The target is a SnoaL-like domain-containing protein from an unclassified Phenylobacterium, possibly just one domain of it. The binding site spans a helical stretch, neighbouring strands and loops, and the C-terminal tail. The binder is a nanobody, numbered sequentially along its chain rather than by an antibody scheme.

Target sequence: MSTATLQVPSAQAAMKAAFDRYHVGWETRDAARIASLHSIDSVFLLHDGSPAVVGRENIRRHVEGLFETYPGLAFEPAHRTLFGDGRWVFDYTMVLGSADKKARVKMVDVVDVNAAGEVTRKEVFLDPAEAQAALAGAGLA

Starting nanobody: QVQLVESGGGLVQAGGSLRLSCAASGFIFSINYMAWYRQAPGKEREWVAAINLKTGSTKYADSVKGRFTISRDNAKNTVYLQMNSLKPEDTAVYYCYVWQFLGYWGQGTQVTVSA

Computed backbone of the complex, before any changes:
């Protein structure tokens, strides 16, 4: 039943490479680059009750809106990223606001990646009450 | 607390025009970005147009460029979508969307374009 020994070293390394490549666009605020690394029918889902955003072009426009709304958006990784076969789990803090008043929102992404290295599904989990309180404390909500 | 109300939908013949409105209320802080999406029967929601409310900068989907114009009226806290040269493929429920951190959608307004 186990065939893992012939495949395992490449899968985790490939997933880390896909993760690193994907996050360049987030660091450089390049929505087109981010979207280009999603599959054509990719799904983005924020777990706050919002409907999913489906499709590469719709995701590009969604991410553009995020960057337009929050020009100071930054990320602080928790250094607990898990790289699996076809999936990563990324624990981080999203930072919003100015140097004097920052909101920090804890998040976890569960991200599915196909054999071509494209994101096919990205689910973002957070505690909505905690997020709202952080935003309010920073004057952003 | 945030409320988005779309209006202005209806039935129109191909080649006609409609003007959609999205009135926003319940905002404690300035909205910087608003967008229109649409969803045709059996299809996923697709982005149509967006406006940066601070700069006035606009962007459009290729399928609507030159026919649709997004604009704002700051005094009424309202964003508009002027839709000209309408085609049957523009038939959809049109939704406005406000980027807050968590995002917010209106309930939608139906646009039906007959041949």
């Amino acid at each position: 039943m186990s065939t893992a020994t012939l495949q395992v070293p490449s899968a985790q390394a490939a997933m880390k490479a896909a993760f690193d490549r994907y996050h360049v666009g987030w660091e450089t605020r390049d929505a087109a680059r981010i979207a280009s690394l999603h599959s054509i029918d990719s799904v983005f889902l924020l777990h706050d009750g919002s409907p999913a955003v489906v499709g590469r072009e719709n995701i590009r426009r969604h991410v553009e809106g995020l960057f337009e709304t929050y020009p100071g958006l930054a990320f602080e990784p928790a250094h607990r990223t898990l790289f699996g076969d076809g999936r990563w789990v990324f624990d981080y803090t999203m930072v919003l606001g100015s140097a004097d008043k920052k909101a920090r929102v804890k998040m976890v992404d569960v991200v599915d990646v196909n054999a071509a290295g494209e994101v096919t599904r990205k689910e973002v989990f957070l505690d909505p009450a905690e997020a709202q309180a952080a935003l309010a404390g920073a004057g952003l909500a | 607390q945030v409320q988005l109300v779309e209006s202005g939908g209806g039935l129109v013949q191909a080649g006609g025009s409609l003007r959609l409105s999205c009135a926003a209320s319940g905002f404690i802080f300035s909205i910087n970005y608003m967008a229109w999406y649409r969803q045709a029967p059996g299809k996923e929601r697709e982005w149509v147009a967006a406006i940066n409310l601070k700069t006035g900068s606009t962007k459009y989907a290729d399928s609507v460029k030159g026919r649709f114009t997004i604009s704002r009226d700051n005094a009424k806290n309202t964003v508009y979508l002027q839709m000209n040269s309408l085609k049957p493929e523009d038939t959809a429920v049109y939704y406005c969307y406000v980027w807050q951190f968590l995002g917010y959608w209106g309930q939608g307004t139906q646009v039906t374009v007959s041949a």

All structures here are computed, and every verdict on binding is a prediction drawn from them, not a measurement. Each trial makes replacements in the baseline, the best design so far.

## Trial 1: N52E and F101Y

Does predicted binding rise after N52E and F101Y?

Result: No, it falls, and the variant cannot be placed reliably. In the baseline, Asn52 in CDR2 hydrogen-bonds to target Glu68, while Phe101 in CDR3 sits in a hydrophobic pocket that includes target Leu96, Val105, Met107, Leu126 and Leu135. Glu52 may repel that glutamate, and tyrosine may bury a hydroxyl without a partner.

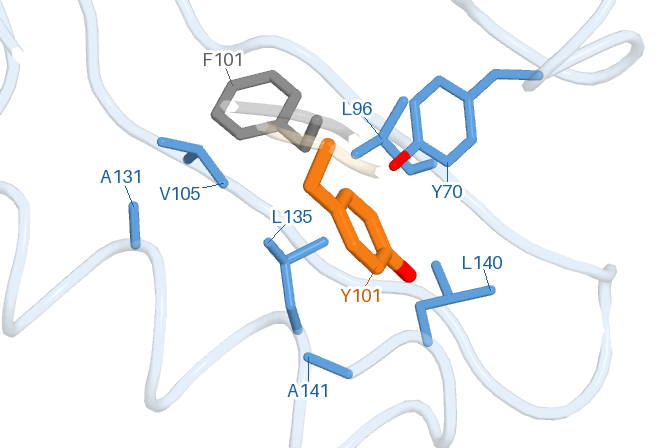
F101Y overlaid on the earlier pose near target Tyr70, Leu96 and Leu135, with the old side chain gray, the new one orange and target residues blue. Dashes in these pictures mark polar contacts in a single prediction; the description keeps to bonds found in a majority of the models.

## Trial 2: N32Q and L102E

Is the N32Q, L102E variant predicted to bind more strongly or weakly than the baseline?

Result: More weakly, with no dependable pose. Baseline Asn32 in CDR1 only grazes target Thr69, and Leu102 in CDR3 rests against target Asp48. A glutamate beside that aspartate plausibly causes repulsion, though Gln32 may contribute.

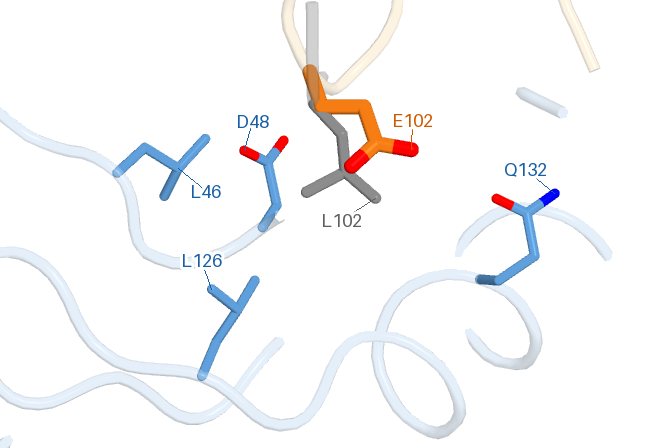
L102E overlaid on the earlier pose near target Asp48 and Leu126.

## Trial 3: F29S and F101L

Are F29S and F101L together neutral for predicted binding?

Result: No, they are highly beneficial, and the variant becomes the baseline. Binder Leu101 keeps the backbone hydrogen bond to target Tyr70 and still contacts Val105, Met107, Leu126 and Leu135. In CDR1, Ser29 gives up phenylalanine's packing on target Leu140 and Ala141, but Ser30 and Asn32 gain hydrogen bonds to the backbone of target Leu140 and Thr69, respectively. Smaller side chains may let both loops settle better.

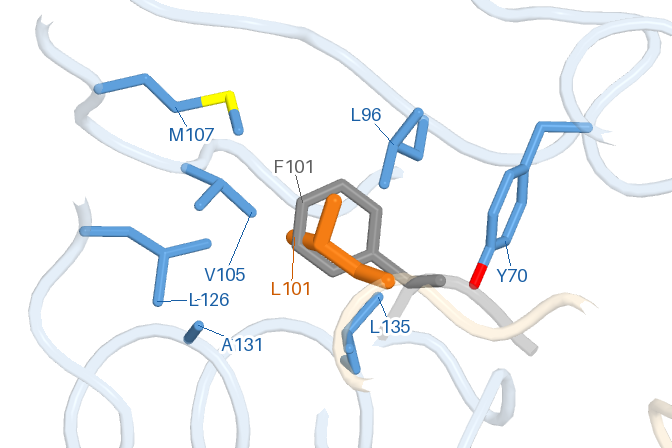
F101L among target Tyr70, Val105, Met107, Leu126 and Leu135.

## Trial 4: S30N, Y33S and L101F

What is the predicted effect of S30N, Y33S and L101F on binding?

Result: Strongly negative, leaving the pose uncertain. The replacements alter the serine bonded to target Leu140, remove the CDR1 ring lying on target Gly65 and Glu68, and return phenylalanine to the pocket. The starting design docks with Phe101, so that residue alone may not explain the loss.

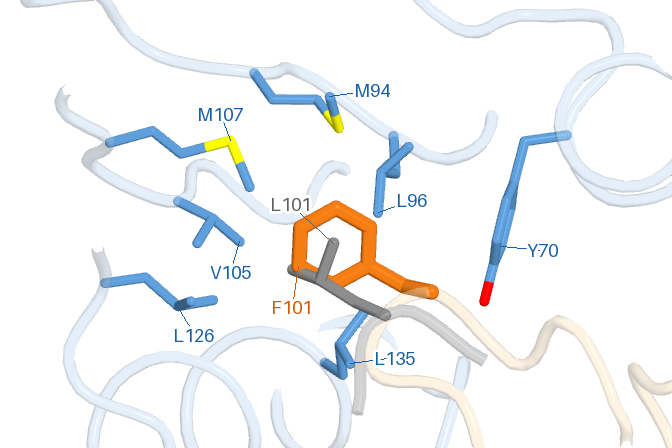
L101F among target Tyr70, Met94, Leu96 and Met107.

## Trial 5: F27V and N52Y

Does the F27V, N52Y variant gain or lose predicted affinity?

Result: It loses a great deal, and no trustworthy pose emerges. Baseline Phe27 in CDR1 touches target Ala141, and Asn52 bonds to target Glu68. Valine may be too short to reach the tail, or tyrosine too bulky beside the helix.

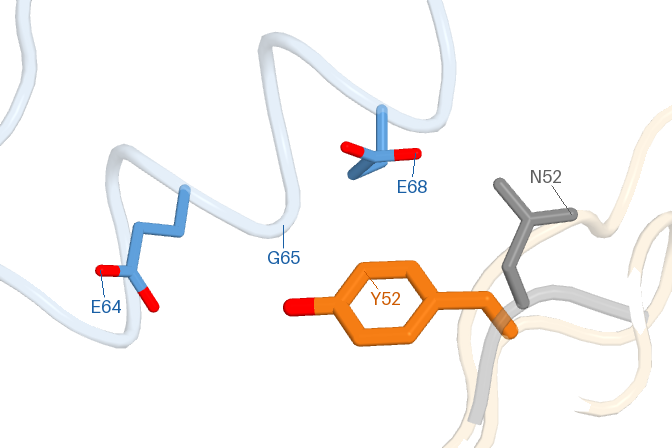
N52Y near target Glu64, Gly65 and Glu68.

## Trial 6: Y33V and W99P

Does modelled binding rise after Y33V and W99P?

Result: Yes, it rises, and both replacements carry forward. In CDR3, Trp99 hydrogen-bonds to target His62 and covers Gly65, Leu66 and Thr69. Its successor, Pro99, keeps the Gly65 contact and bonds through its backbone to Thr69. Binder Val33 still touches target Glu68, which trades its bond with binder Asn52 for a salt bridge with Lys59. Binder Gln100 now reaches target Tyr70. Removing two large rings may allow a closer fit against the helix, and proline may stiffen the loop.

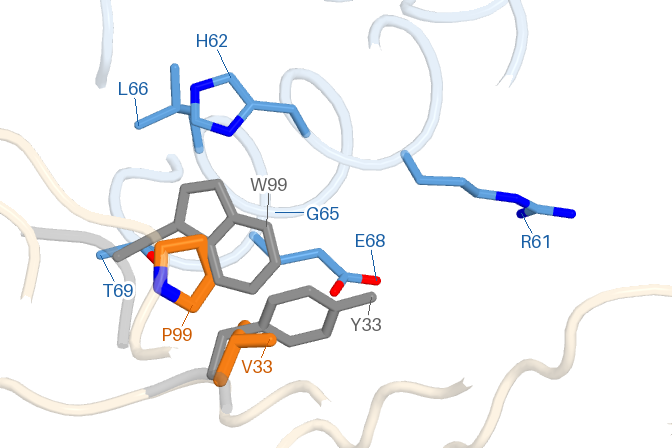
W99P and Y33V beside target His62, Gly65, Glu68 and Thr69.

## Trial 7: F27M and K59Q

Is the F27M, K59Q variant expected to be a stronger or weaker binder?

Result: Weaker. Binder Gln59 hydrogen-bonds to target Arg61, removing a like-charge pairing, but forfeits lysine's salt bridges to target Glu64 and Glu68. Binder Met27 only brushes target Ala141, where phenylalanine packs against both Leu140 and Ala141. Either loss could outweigh the new bond.

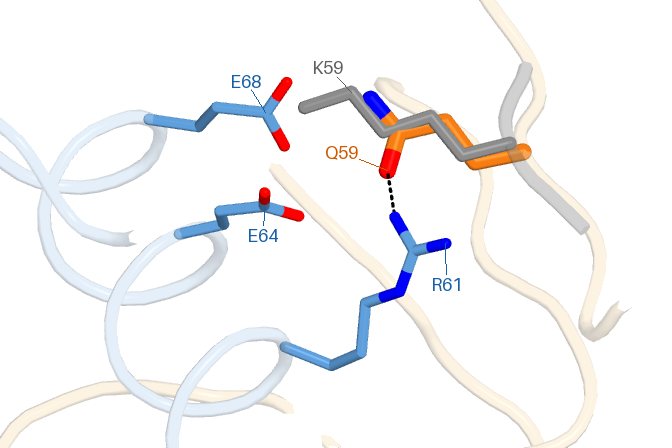
K59Q near target Arg61, Glu64 and Glu68.

## Trial 8: V33T and Q100V

Do V33T and Q100V leave predicted binding unchanged?

Result: No, they are very detrimental. Binder Thr33 turns a packing contact with target Glu68 into a hydrogen bond, while Val100 largely loses glutamine's contact with target Tyr70. A short, branched residue may suit position 100 poorly, but these modest contact changes do not fully explain so large a drop.

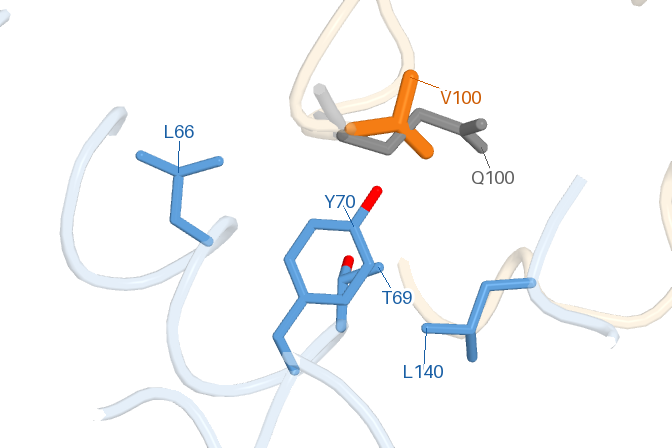
Q100V near target Leu66, Thr69 and Tyr70.

## Trial 9: F27W and L101A

How do F27W and L101A affect computed binding?

Result: Very negatively. Binder Ala101 keeps the backbone bond to target Tyr70 but loses all of leucine's packing in the pocket. Binder Trp27 retains its tail contacts and adds a hydrogen bond to the backbone of target Ala141, and further bonds appear elsewhere. The emptied pocket is the likely cause, suggesting that scattered polar contacts cannot replace buried hydrophobic surface.

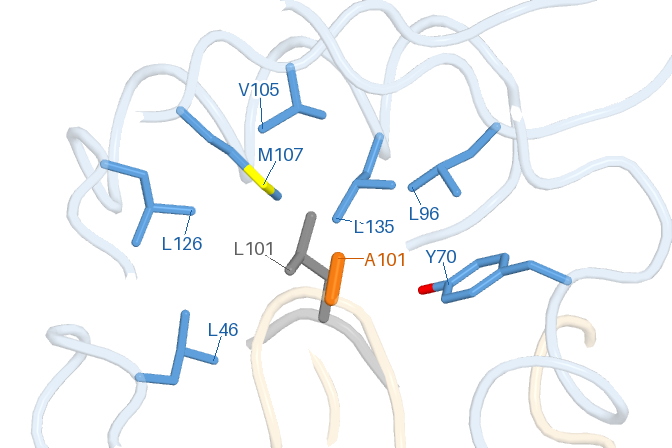
L101A among target Leu46, Tyr70, Val105, Met107 and Leu126.

## Trial 10: S30T and L101D

Is affinity predicted to be gained or lost with S30T and L101D?

Result: Lost, by a wide margin, and the model finds no convincing pose. Threonine keeps a hydroxyl at binder position 30, next to target Leu140. Aspartate at 101 is the stronger suspect, since burying a charge among hydrophobic side chains costs its favorable contact with water.

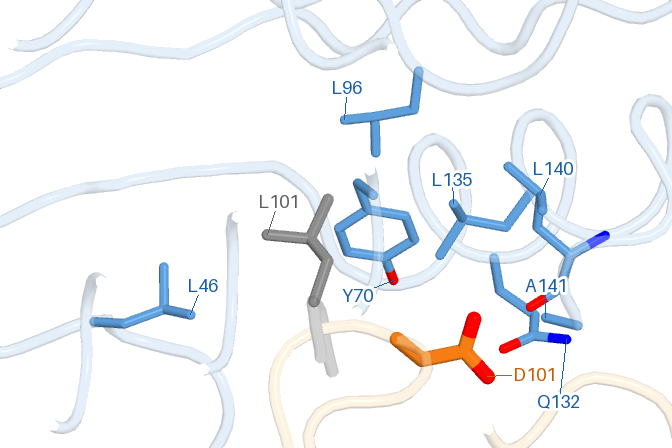
L101D overlaid on the earlier pose near target Leu46, Tyr70, Leu96 and Leu135.

## Trial 11: N32G and V33I

Does predicted binding improve after N32G and V33I?

Result: No, it falls. Binder Gly32 loses asparagine's packing and hydrogen bond with target Thr69, while Ile33 touches target Glu68 just as valine does. The missing side chain at 32 is the likelier cause, and glycine may also loosen CDR1.

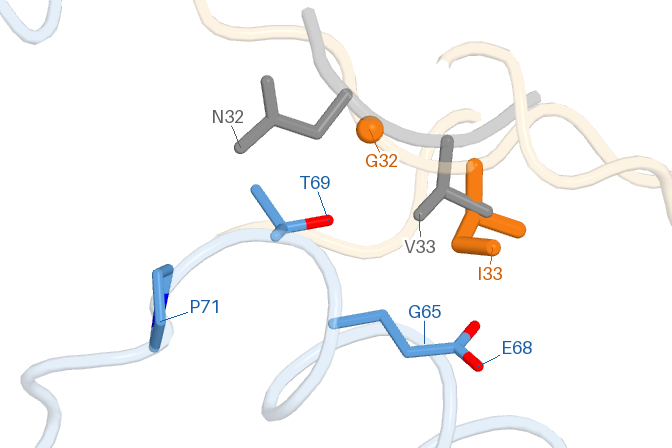
V33I and N32G near target Glu68 and Thr69.

## Trial 12: Q100R and G103S

Do Q100R and G103S make a stronger or weaker binder in the model?

Result: Stronger, and this is the new baseline. Binder Arg100 keeps the contact with target Tyr70 and reaches the backbone of Leu140, which loses its bond to binder Ser30. Binder Ser103 hydrogen-bonds to target Ser50, which glycine only skims, and binder Tyr97 gains a bond to target His62. Polar links on either side of the pocket residue may steady CDR3.

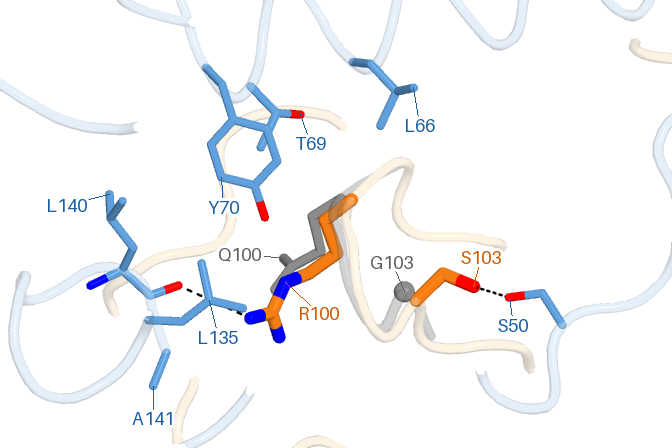
Q100R and G103S with target Ser50, Tyr70 and Leu140.

## Trial 13: Y97Q, P99E and L101Y

Is the combination of Y97Q, P99E and L101Y predicted to be neutral?

Result: No, it is severely detrimental, and the placement becomes unreliable. Three CDR3 contacts are disturbed at once: Tyr97 with target His62, Pro99 with target Gly65 and Thr69, and Leu101 with the pocket. Both variants carrying Tyr101 fare worse, but neither isolates it.

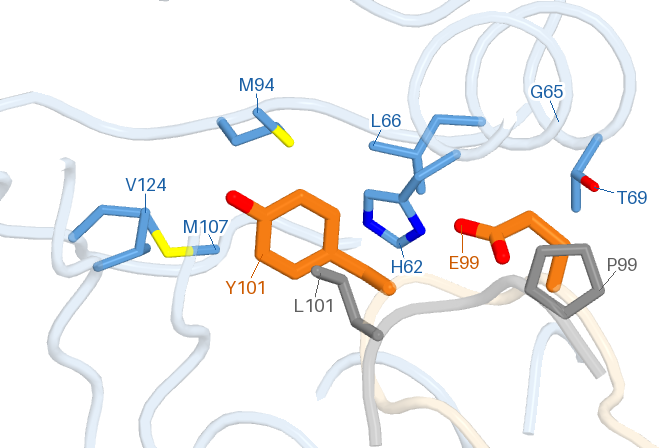
L101Y and P99E near target His62, Gly65, Thr69 and Met107.

## Trial 14: V33R and S103G

What do V33R and S103G do to expected binding?

Result: They lower it sharply. Binder Arg33 gains a salt bridge to target Glu68 and touches Gly65, but Gly103 gives up the bond to target Ser50. Binder Arg45, Tyr97 and Leu102 also lose contacts with target Asn58, His62 and Leu135, respectively. Losses this widespread suggest that the binder shifts, perhaps to make room for arginine.

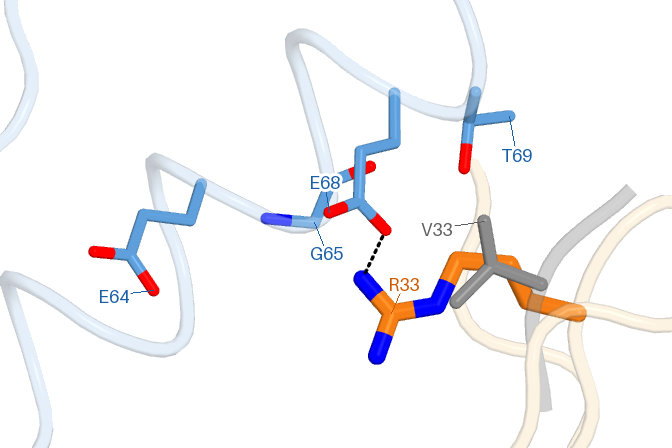
V33R near target Gly65 and Glu68.

## Trial 15: I28T, N32K and K54D

Does the I28T, N32K, K54D variant gain or lose modelled affinity?

Result: It gains, and all three replacements are kept. In CDR1, Thr28 hydrogen-bonds to the backbone of target Ala141, where isoleucine makes no lasting contact, and Ser29 also engages the tail. Binder Lys32 packs against target Thr69, which asparagine only grazes in this baseline. CDR2 position 54 stays clear of the target with either residue. The firmer hold on the tail plausibly outweighs the packing lost by binder Ser30, Tyr97 and Arg100.

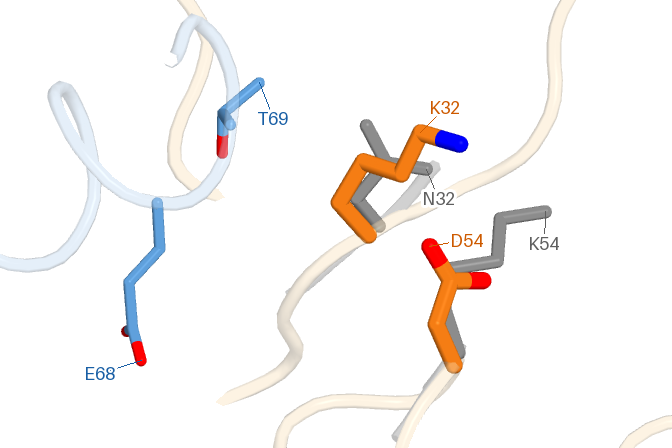
N32K and K54D with target Glu68 and Thr69.

## What the target wants

The best design comes from trial 15. Its modelled interface is confident, and it is predicted to bind far better than the start, carrying I28T, F29S, N32K, Y33V, K54D, W99P, Q100R, F101L and G103S.

Final nanobody: QVQLVESGGGLVQAGGSLRLSCAASGFTSSIKVMAWYRQAPGKEREWVAAINLDTGSTKYADSVKGRFTISRDNAKNTVYLQMNSLKPEDTAVYYCYVPRLLSYWGQGTQVTVSA

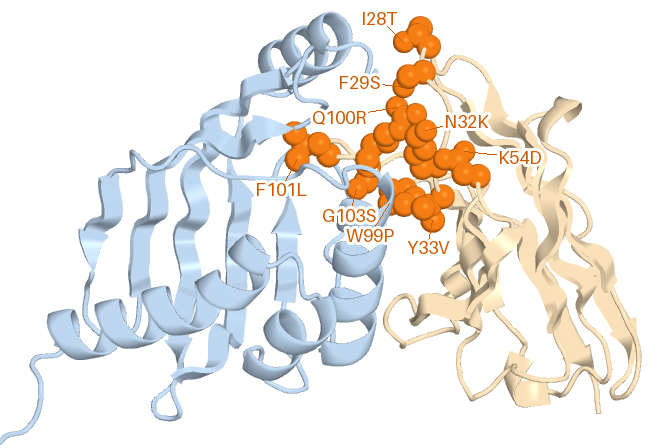
The final complex, with the target pale blue, the binder pale orange and side chains that differ from the start as orange spheres.

No replacement is tested alone, so individual preferences are inferences. The predictions favor leucine at binder position 101, filling the hydrophobic pocket while its backbone bonds to target Tyr70. Beside it, they favor Leu102 against target Asp48 and Leu126, and Ser103 at the same target loop.

Along the helix, the favored binder has compact Val33 and Pro99, a side chain at 32 that reaches target Thr69, Tyr97 bonded to target His62, and Lys59 paired with target Glu64. The target's tail, Leu140 and Ala141, is best met by hydrogen bonds from small polar Thr28 and Ser29 and the long Arg100. Framework Glu44, Arg45, Trp47 and Trp105 contact the target in both the starting and final designs.

The predictions argue against tiny, charged or hydroxyl-bearing residues at binder position 101, glutamate at 52 or 102 beside the target's acids, glycine at 32, valine at 100, arginine at 33 and removal of the charge at 59. They do not favor an extra hydrogen bond or salt bridge when it comes at the expense of the overall fit.